# Design review: a helical minibinder for a PTS EIIA type-2 domain

The binder covers a largely helical surface of a bacterial PTS EIIA type-2 domain-containing protein. Hydrophobic side chains from helices and loops lie there beside histidines, with arginines and lysines around them. The binder has 72 residues and meets this surface with two helices.

Target sequence: MILTQILNPSCIKVPLEGKDKESVITELVDLLNGAGLLLDREVVLEAILSREQTRSTGIGSGIAIPHGKCKGVKDLVMAIGIAAEPIDFQSIDGKPIKVVVLLASPQDRTGPHIQALARISRLMLDEKFKEKLADSNSPQEVYNYVSEKENE

Starting binder: QFFYEAIREALSVIRLIIRLLIEVASNSSRSSEDKRHKRRFLLHFIQMLFEELVEEFEYFRRKAREAIKHSQ

Predicted starting complex, target first:
Amino acid sequence: MILTQILNPSCIKVPLEGKDKESVITELVDLLNGAGLLLDREVVLEAILSREQTRSTGIGSGIAIPHGKCKGVKDLVMAIGIAAEPIDFQSIDGKPIKVVVLLASPQDRTGPHIQALARISRLMLDEKFKEKLADSNSPQEVYNYVSEKENE
Amino acid sequence: QFFYEAIREALSVIRLIIRLLIEVASNSSRSSEDKRHKRRFLLHFIQMLFEELVEEFEYFRRKAREAIKHSQ
């Protein structure tokens, strides 16, 4: 049980207001910044957008995991957004996405970053779980589903 | 201390990649579309982890260069 130690409902947005890759990334970075979790919003945003340009984090099955490492955070932070309508994320499988999990990590620590990515990927193997997230109507519902799935 | 921690982190990433590759092998059955979908998803995720490992190696190289520079 790791994800719910770094996720709280104030960093979950349902639905996302953005309708494209850059706007949803910006929206979730701003959500983290509004929660007081960022040292430097611009540095975080640039790191994540730059990483996304290298290779889309839309890894398939309706999920995108935009992420970056930079000096703009003190500790690993996470935000989750559920799109109102499927978004073109230039996903590797060519399908639009509904669930965005955004991560920002300190430059000098890799372990927690990769562990969070691995945990997210394992949860997203469960198609019922993904459907519950995609159909969620509130941040609290998303948080509860993540918590329930991690405790299984 | 610096090199020991960097090596420990790299080994942790390598162990994770190996575990995921084993999971891909266990999903190599051609019995259902669900299993093929899961294999493709896992392979894309492994590719993403490999990219993170490369970036960690580059970061480690930069830290090692800084340490050498300060010892001169």
């Amino acid at each position: 049980m790791i994800l719910t130690q770094i996720l709280n409902p104030s960093c979950i947005k349902v639905p996302l207001e953005g309708k494209d890759k850059e706007s949803v990334i910006t929206e979730l970075v701003d959500l983290l910044n509004g929660a007081g979790l960022l040292l430097d919003r611009e540095v975080v945003l640039e790191a994540i957008l730059s990483r996304e340009q290298t290779r889309s984090t839309g890894i398939g099955s309706g999920i995108a995991i935009p992420h970056g490492k930079c000096k703009g955070v003190k500790d690993l932070v996470m935000a989750i957004g559920i799109a109102a309508e499927p978004i073109d994320f230039q996903s590797i499988d060519g399908k639009p996405i509904k669930v965005v999990v955004l991560l920002a990590s300190p430059q000098d620590r890799t372990g927690p970053h990769i562990q969070a990515l691995a945990r997210i990927s394992r949860l997203m193997l469960d198609e019922k779980f993904k459907e519950k997230l995609a159909d969620s109507n509130s941040p609290q519902e998303v948080y509860n589903y993540v918590s329930e799935k991690e405790n299984e | 201390q610096f090199f020991y921690e960097a090596i420990r982190e790299a080994l942790s990433v390598i162990r994770l990649i190996i575990r995921l590759l084993i999971e891909v092998a266990s999903n190599s059955s051609r019995s259902s579309e669900d299993k093929r979908h899961k294999r493709r998803f896992l392979l894309h995720f492994i590719q993403m982890l490999f990219e993170e490992l490369v970036e960690e190696f580059e970061y480690f190289r930069r830290k090692a260069r800084e340490a050498i520079k300060h010892s001169q």

All structures here are predictions, and every judgment about binding is drawn from them rather than from measurement. Each candidate is compared with its parent, the best design so far.

## V13L and E52Q

Binder Val13, on helix 1, rests against target Ile114. Binder Glu52, on helix 2, also touches Ile114, forms a salt bridge with target Arg51 and hydrogen-bonds to His67 and His113. Together, the changes are expected to leave affinity about the same. The candidate cannot be placed reliably on the target, so its contacts offer no explanation. The parent stays.

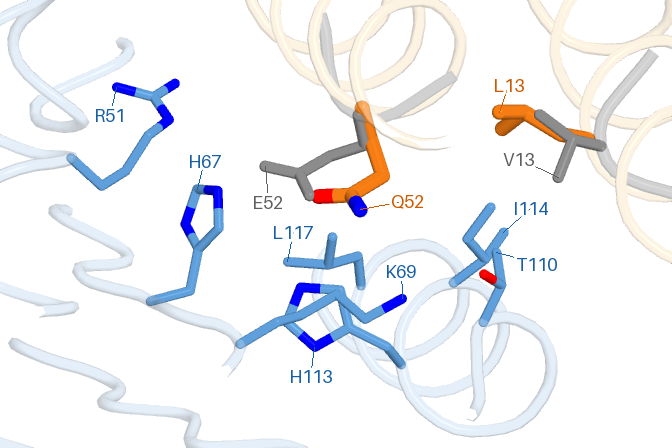
E52Q and V13L near target Arg51, His67, His113 and Ile114, with old side chains gray, new ones orange and target residues blue. In every panel, a dashed line is a polar contact in that particular model; a bond that most other predictions lack is treated as absent in the text.

## L42V

This change shortens binder Leu42, which lies against target Leu125. Predicted stability hardly moves, and the parent is kept. The binding geometry is too uncertain to say what valine touches.

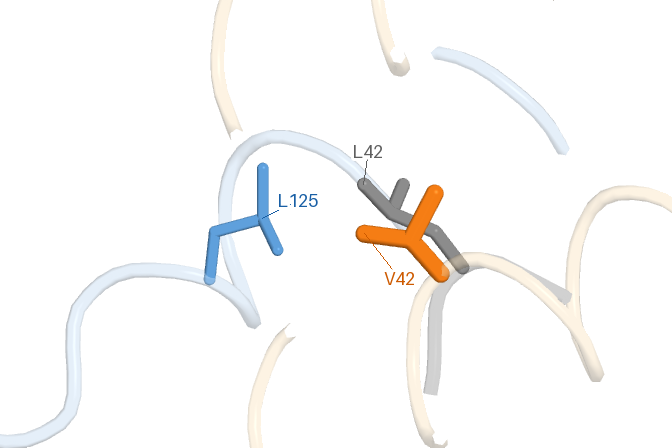
L42V beside target Leu125.

## E9S

Binder Glu9, on helix 1, only grazes target Thr110 and Gly111. No real difference in affinity is expected from serine. It grazes the same residues, suggesting that the position contributes little in this arrangement. Glu9 remains.

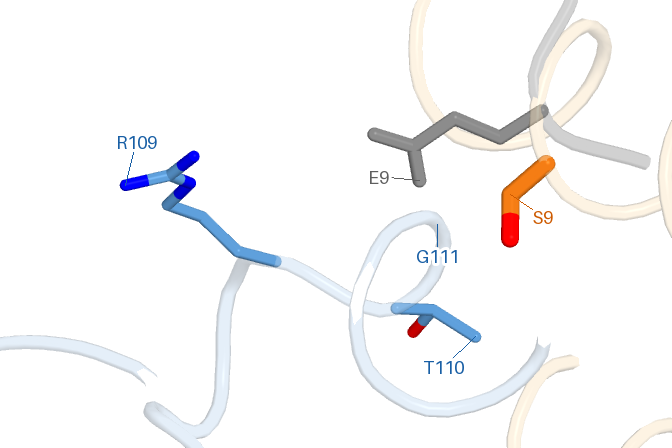
E9S near target Arg109, Thr110 and Gly111.

## F41L

On helix 2, binder Phe41 covers target Ile59, Gly60, Met124 and Leu125. Leucine is predicted neither to stabilize nor to destabilize the complex. Without a dependable model of its placement, the ring's value stays unclear, and Phe41 is retained.

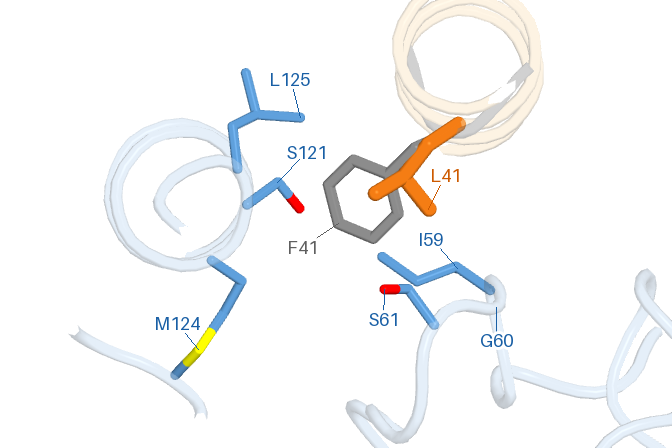
F41L among target Ile59, Gly60, Met124 and Leu125.

## V13T

Threonine replaces a methyl group with a hydroxyl at binder Val13, which contacts target Ile114. The change is predicted to stabilize the complex and is carried forward.

The binder shifts, and Thr13 lies against target Arg122 and hydrogen-bonds to it. Binder Phe2 gains target Gly111, Pro112 and Gln115, while binder Leu16 leaves Ala118. Target Arg122 loses its salt bridge with binder Glu23 but also escapes the like charge of binder Arg19. The benefit may come from the whole rearrangement as much as from the hydroxyl.

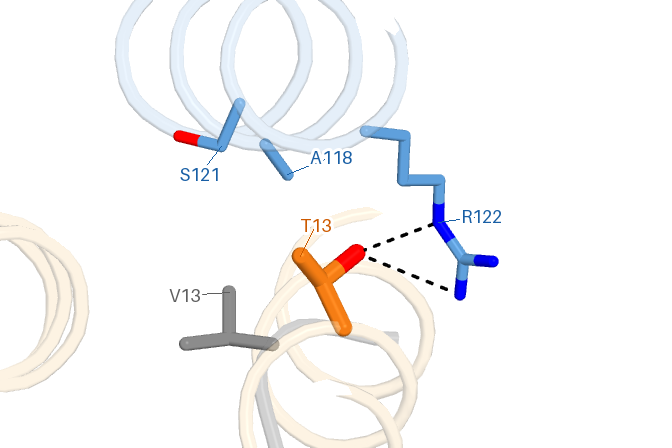
V13T near target Ala118, Ser121 and Arg122, with the old binder overlaid on the new pose.

## L16H and F45L

Binder Leu16 now touches target Leu125, and binder Phe45 spans Ile59, Ile65, Ser121, Met124 and Leu125. This pair is expected to enhance affinity, and the candidate becomes the parent.

His16 leans on target Arg122, while the smaller Leu45 keeps Ile59 and Ser121. Binder Met48 gains target Ile65, and binder Leu49 gains Ala118. Binder Lys38 also moves clear of target Lys130. Less bulk may let helix 2 settle better, though neither change can be credited alone.

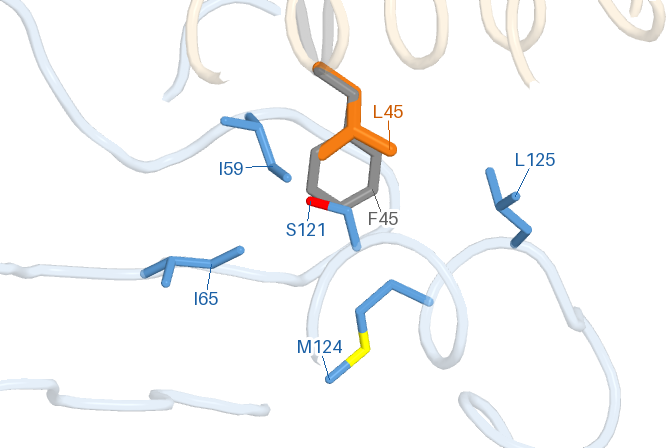
F45L among target Ile59, Ile65, Ser121, Met124 and Leu125.

## A6E and E56A

Binder Ala6 sits against target Gly111. Binder Glu56 forms a salt bridge with target Lys69, hydrogen-bonds to the Gly111 backbone and touches Ile114. In combination the changes are predicted to stabilize the complex, so both are kept.

Glu6 contacts target Gly111 and Gln115, and Ala56 meets Thr110. Binder Phe3 moves from target Thr110 to Gly111 and Pro112, and binder Met48 reaches Leu117. Better packing may outweigh the lost polar contacts, including binder Glu52's bridge to target Arg51, but the separate effects are unknown.

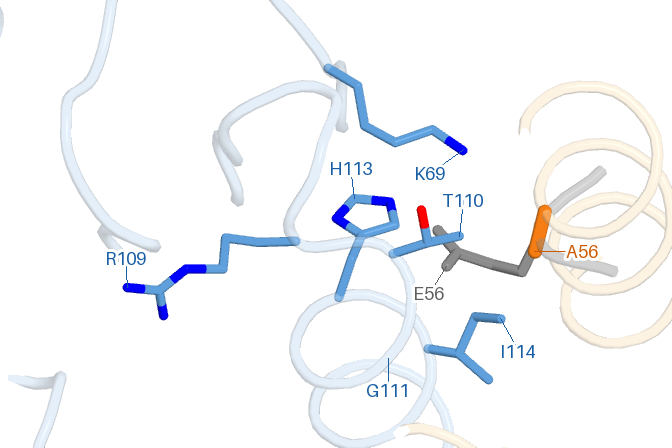
E56A near target Lys69, Thr110, Gly111 and Ile114.

## H44L and L53W

On helix 2, binder His44 contacts target Ile59 and Ile92, while Leu53 contacts target Ile114. These replacements are expected to reduce affinity and are dropped.

Leu44 keeps the same partners, but Trp53 scarcely reaches Ile114, and binder Phe3 loses target Gly111 and Pro112. Despite other new contacts along helix 1, the large indole may fit poorly. A cost from Leu44 cannot be excluded.

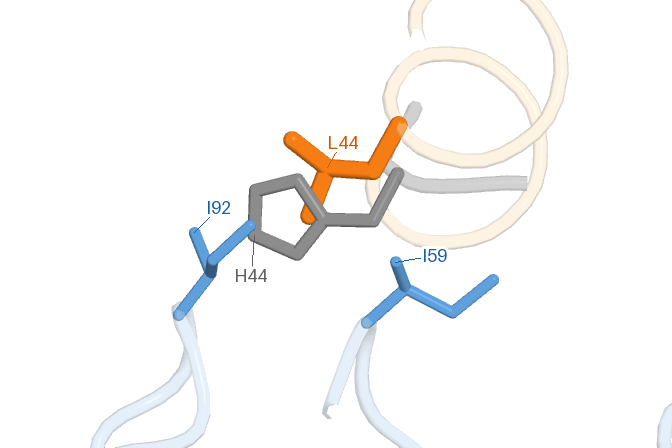
H44L beside target Ile59 and Ile92.

## I17V and Y59L

Binder Ile17 lies on target Leu125, and binder Tyr59 on loop residues Gln107 and Asp108. Shrinking both is predicted to destabilize the complex, so the parent stands.

The binder shifts, leaving Val17 only brushing target Ala118 and Leu59 only brushing Gln107. Lost reach at the edges of the interface is a plausible cause, with either change possibly responsible.

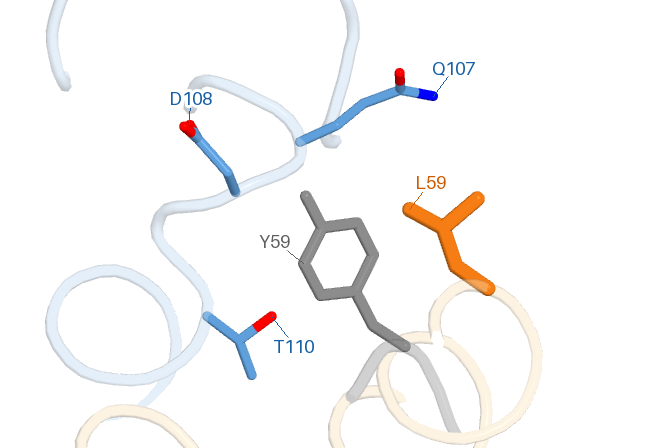
Y59L near target Gln107, Asp108 and Thr110.

## R8A

Binder Arg8, on helix 1, has no consistent target partner. With alanine, expected affinity is essentially unchanged. Ala8 has no steady partner either, as fits a position outside the interface, and it is not adopted.

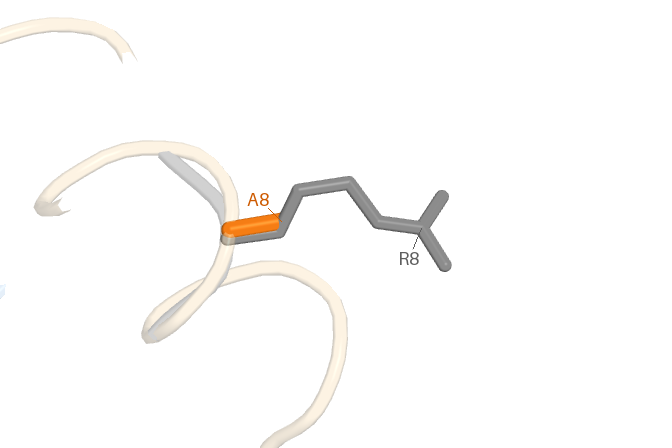
R8A, with no target residue near enough to draw.

## E9H and F60K

In this parent, binder Glu9 hydrogen-bonds to target Gln115 and forms a salt bridge with Arg119. Binder Phe60 makes no lasting target contact. The changes are expected to reduce affinity, and neither is kept.

His9 barely meets Gln115, while Lys60 stays off the interface. Losing the charge pair is the likeliest cause, although Lys60 could act indirectly.

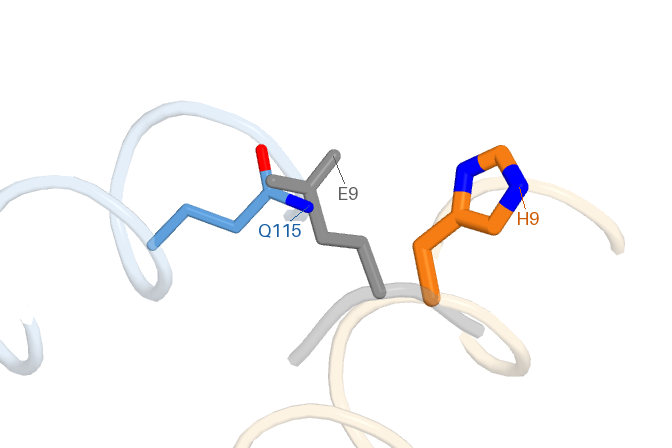
E9H beside target Gln115, with the old binder overlaid on the new pose.

## F3L and T13W

Binder Phe3 covers target Arg109, Gly111 and Pro112. Binder Thr13 touches target Ala118 and hydrogen-bonds to Arg122. This combination is predicted to destabilize the complex severely and is discarded.

Leu3 has no stable contact. Trp13 still touches Ala118 and Arg122, but the hydrogen bond is gone, as is one from binder Ser12 to Arg122. The missing ring at position 3 and the added bulk at 13 may both contribute.

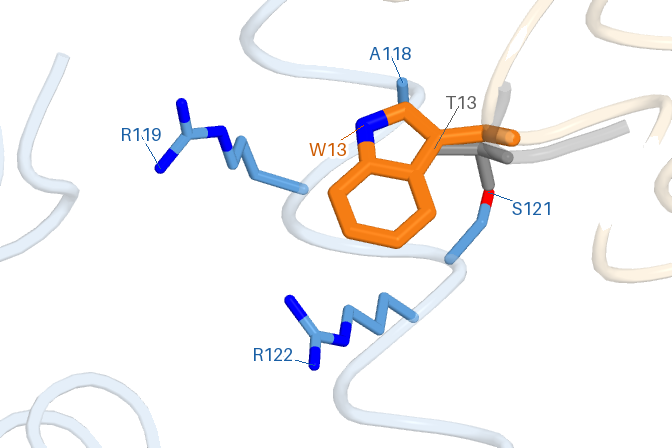
T13W near target Ala118, Arg119, Ser121 and Arg122.

## R40F and E52K

Binder Arg40 skims target Asp93. Binder Glu52 hydrogen-bonds to target His67 and His113 and now pairs with Lys69. The two changes are expected to reduce affinity sharply, leaving the parent in place.

Phe40 gains packing against target Ile92 and Asp93. Lys52 keeps a hydrogen bond to target His67 but brings positive charge near Arg51, and binder Glu55 also loses its bridge to Lys69. Charge reversal in a basic patch is the probable cause, though it is not tested alone.

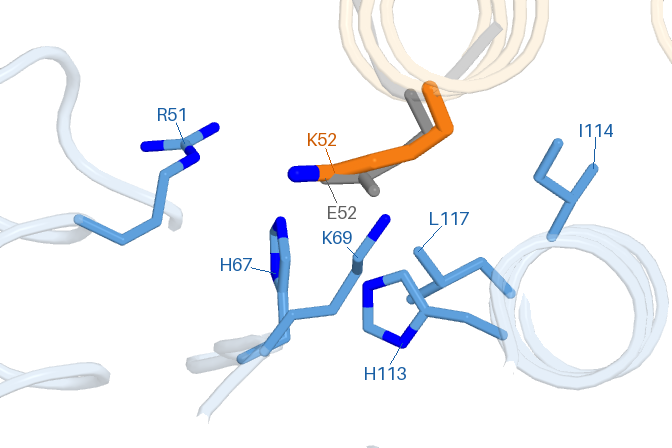
E52K among target Arg51, His67, Lys69 and His113.

## S12G

Binder Ser12 hydrogen-bonds to target Arg122 through both side chain and backbone. The complex is predicted to be about as stable with glycine. The backbone bond survives, which suggests the hydroxyl is dispensable. Ser12 stays.

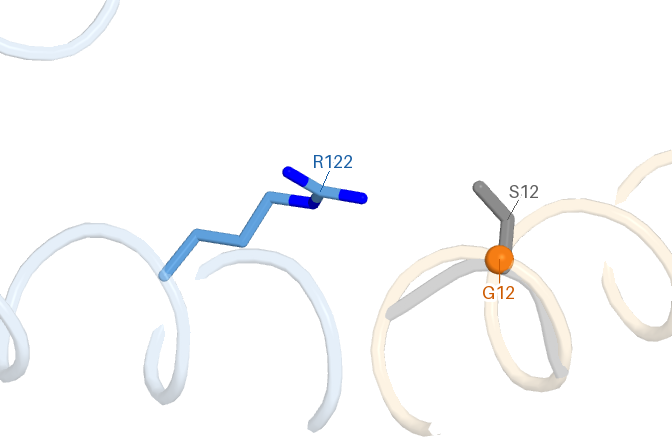
S12G beside target Arg122.

## R40V

Binder Arg40, in marginal contact with target Asp93, becomes valine. The expected effect on affinity is negligible, and the parent is retained. Val40 rests against Asp93, but a nonpolar contact with an acidic loop residue probably adds little.

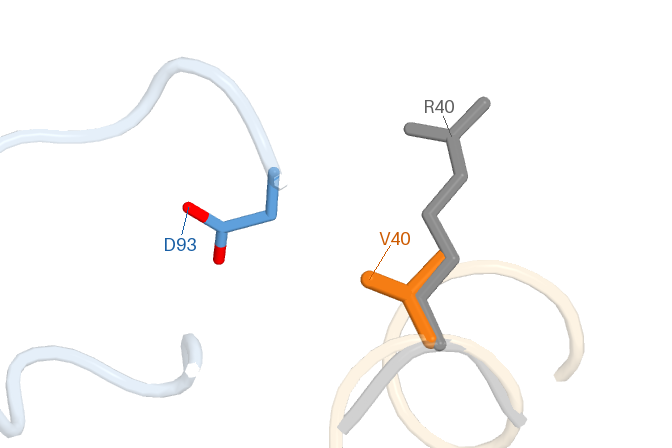
R40V beside target Asp93.

## E9R

This change reverses the charge of binder Glu9, the partner of target Gln115 and Arg119. It is predicted to destabilize the complex and is not kept.

Arg9 lies against target Gly111, Pro112 and Gln115, with no bridge to Arg119, and binder Phe3 loses Gly111 and Pro112. The acid appears useful once it can reach Arg119, which would explain why E9S is neutral in the starting arrangement.

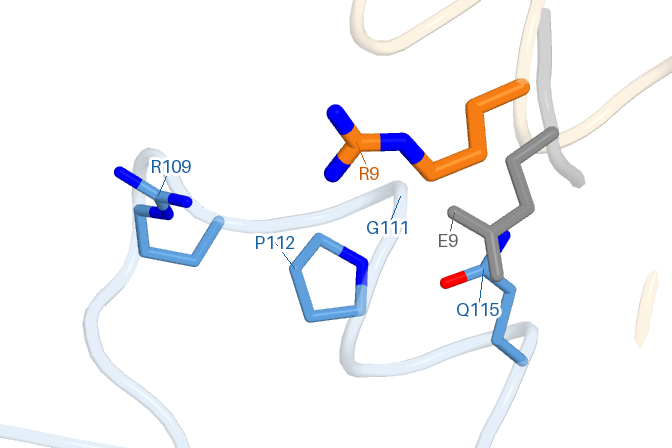
E9R near target Arg109, Gly111, Pro112 and Gln115, with the old binder overlaid on the new pose.

## The final design: A6E, V13T, L16H, F45L and E56A

The best design carries these five changes. Together they are expected to enhance affinity greatly over the start, and the interface is modelled with confidence.

Final binder: QFFYEEIREALSTIRHIIRLLIEVASNSSRSSEDKRHKRRFLLHLIQMLFEELVEAFEYFRRKAREAIKHSQ

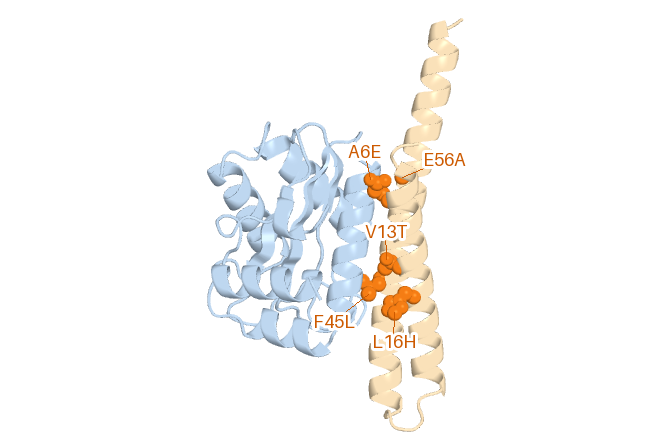
The whole final complex, with the target pale blue, the binder pale orange and side chains that differ from the start as orange spheres.

## What this target wants from a binder

On binder helix 2, the predictions favor a mostly hydrophobic face. Phe41, His44, Leu45, Met48, Leu49 and Leu53 cover the target patch that includes Ile59, Ile65, Ile114 and Leu117. Beside them, binder acids at 51, 52 and 55 meet target Arg51, Arg55 and Lys69. The smaller Leu45 and Ala56 are favored in combination with His16 and Glu6, respectively.

On helix 1, the best isolated evidence supports a small polar threonine at 13 facing target Arg122, and glutamate at 9 facing Arg119. Paired changes also argue for keeping the reach of binder Phe3, Ile17 and, on helix 2, Tyr59.

The predictions disfavor positive charge at binder position 9 and, less certainly because the changes come in pairs, lysine at 52 and tryptophan at 13 or 53. Positions 8, 12 and 40 tolerate R8A, S12G and R40V with no predicted gain.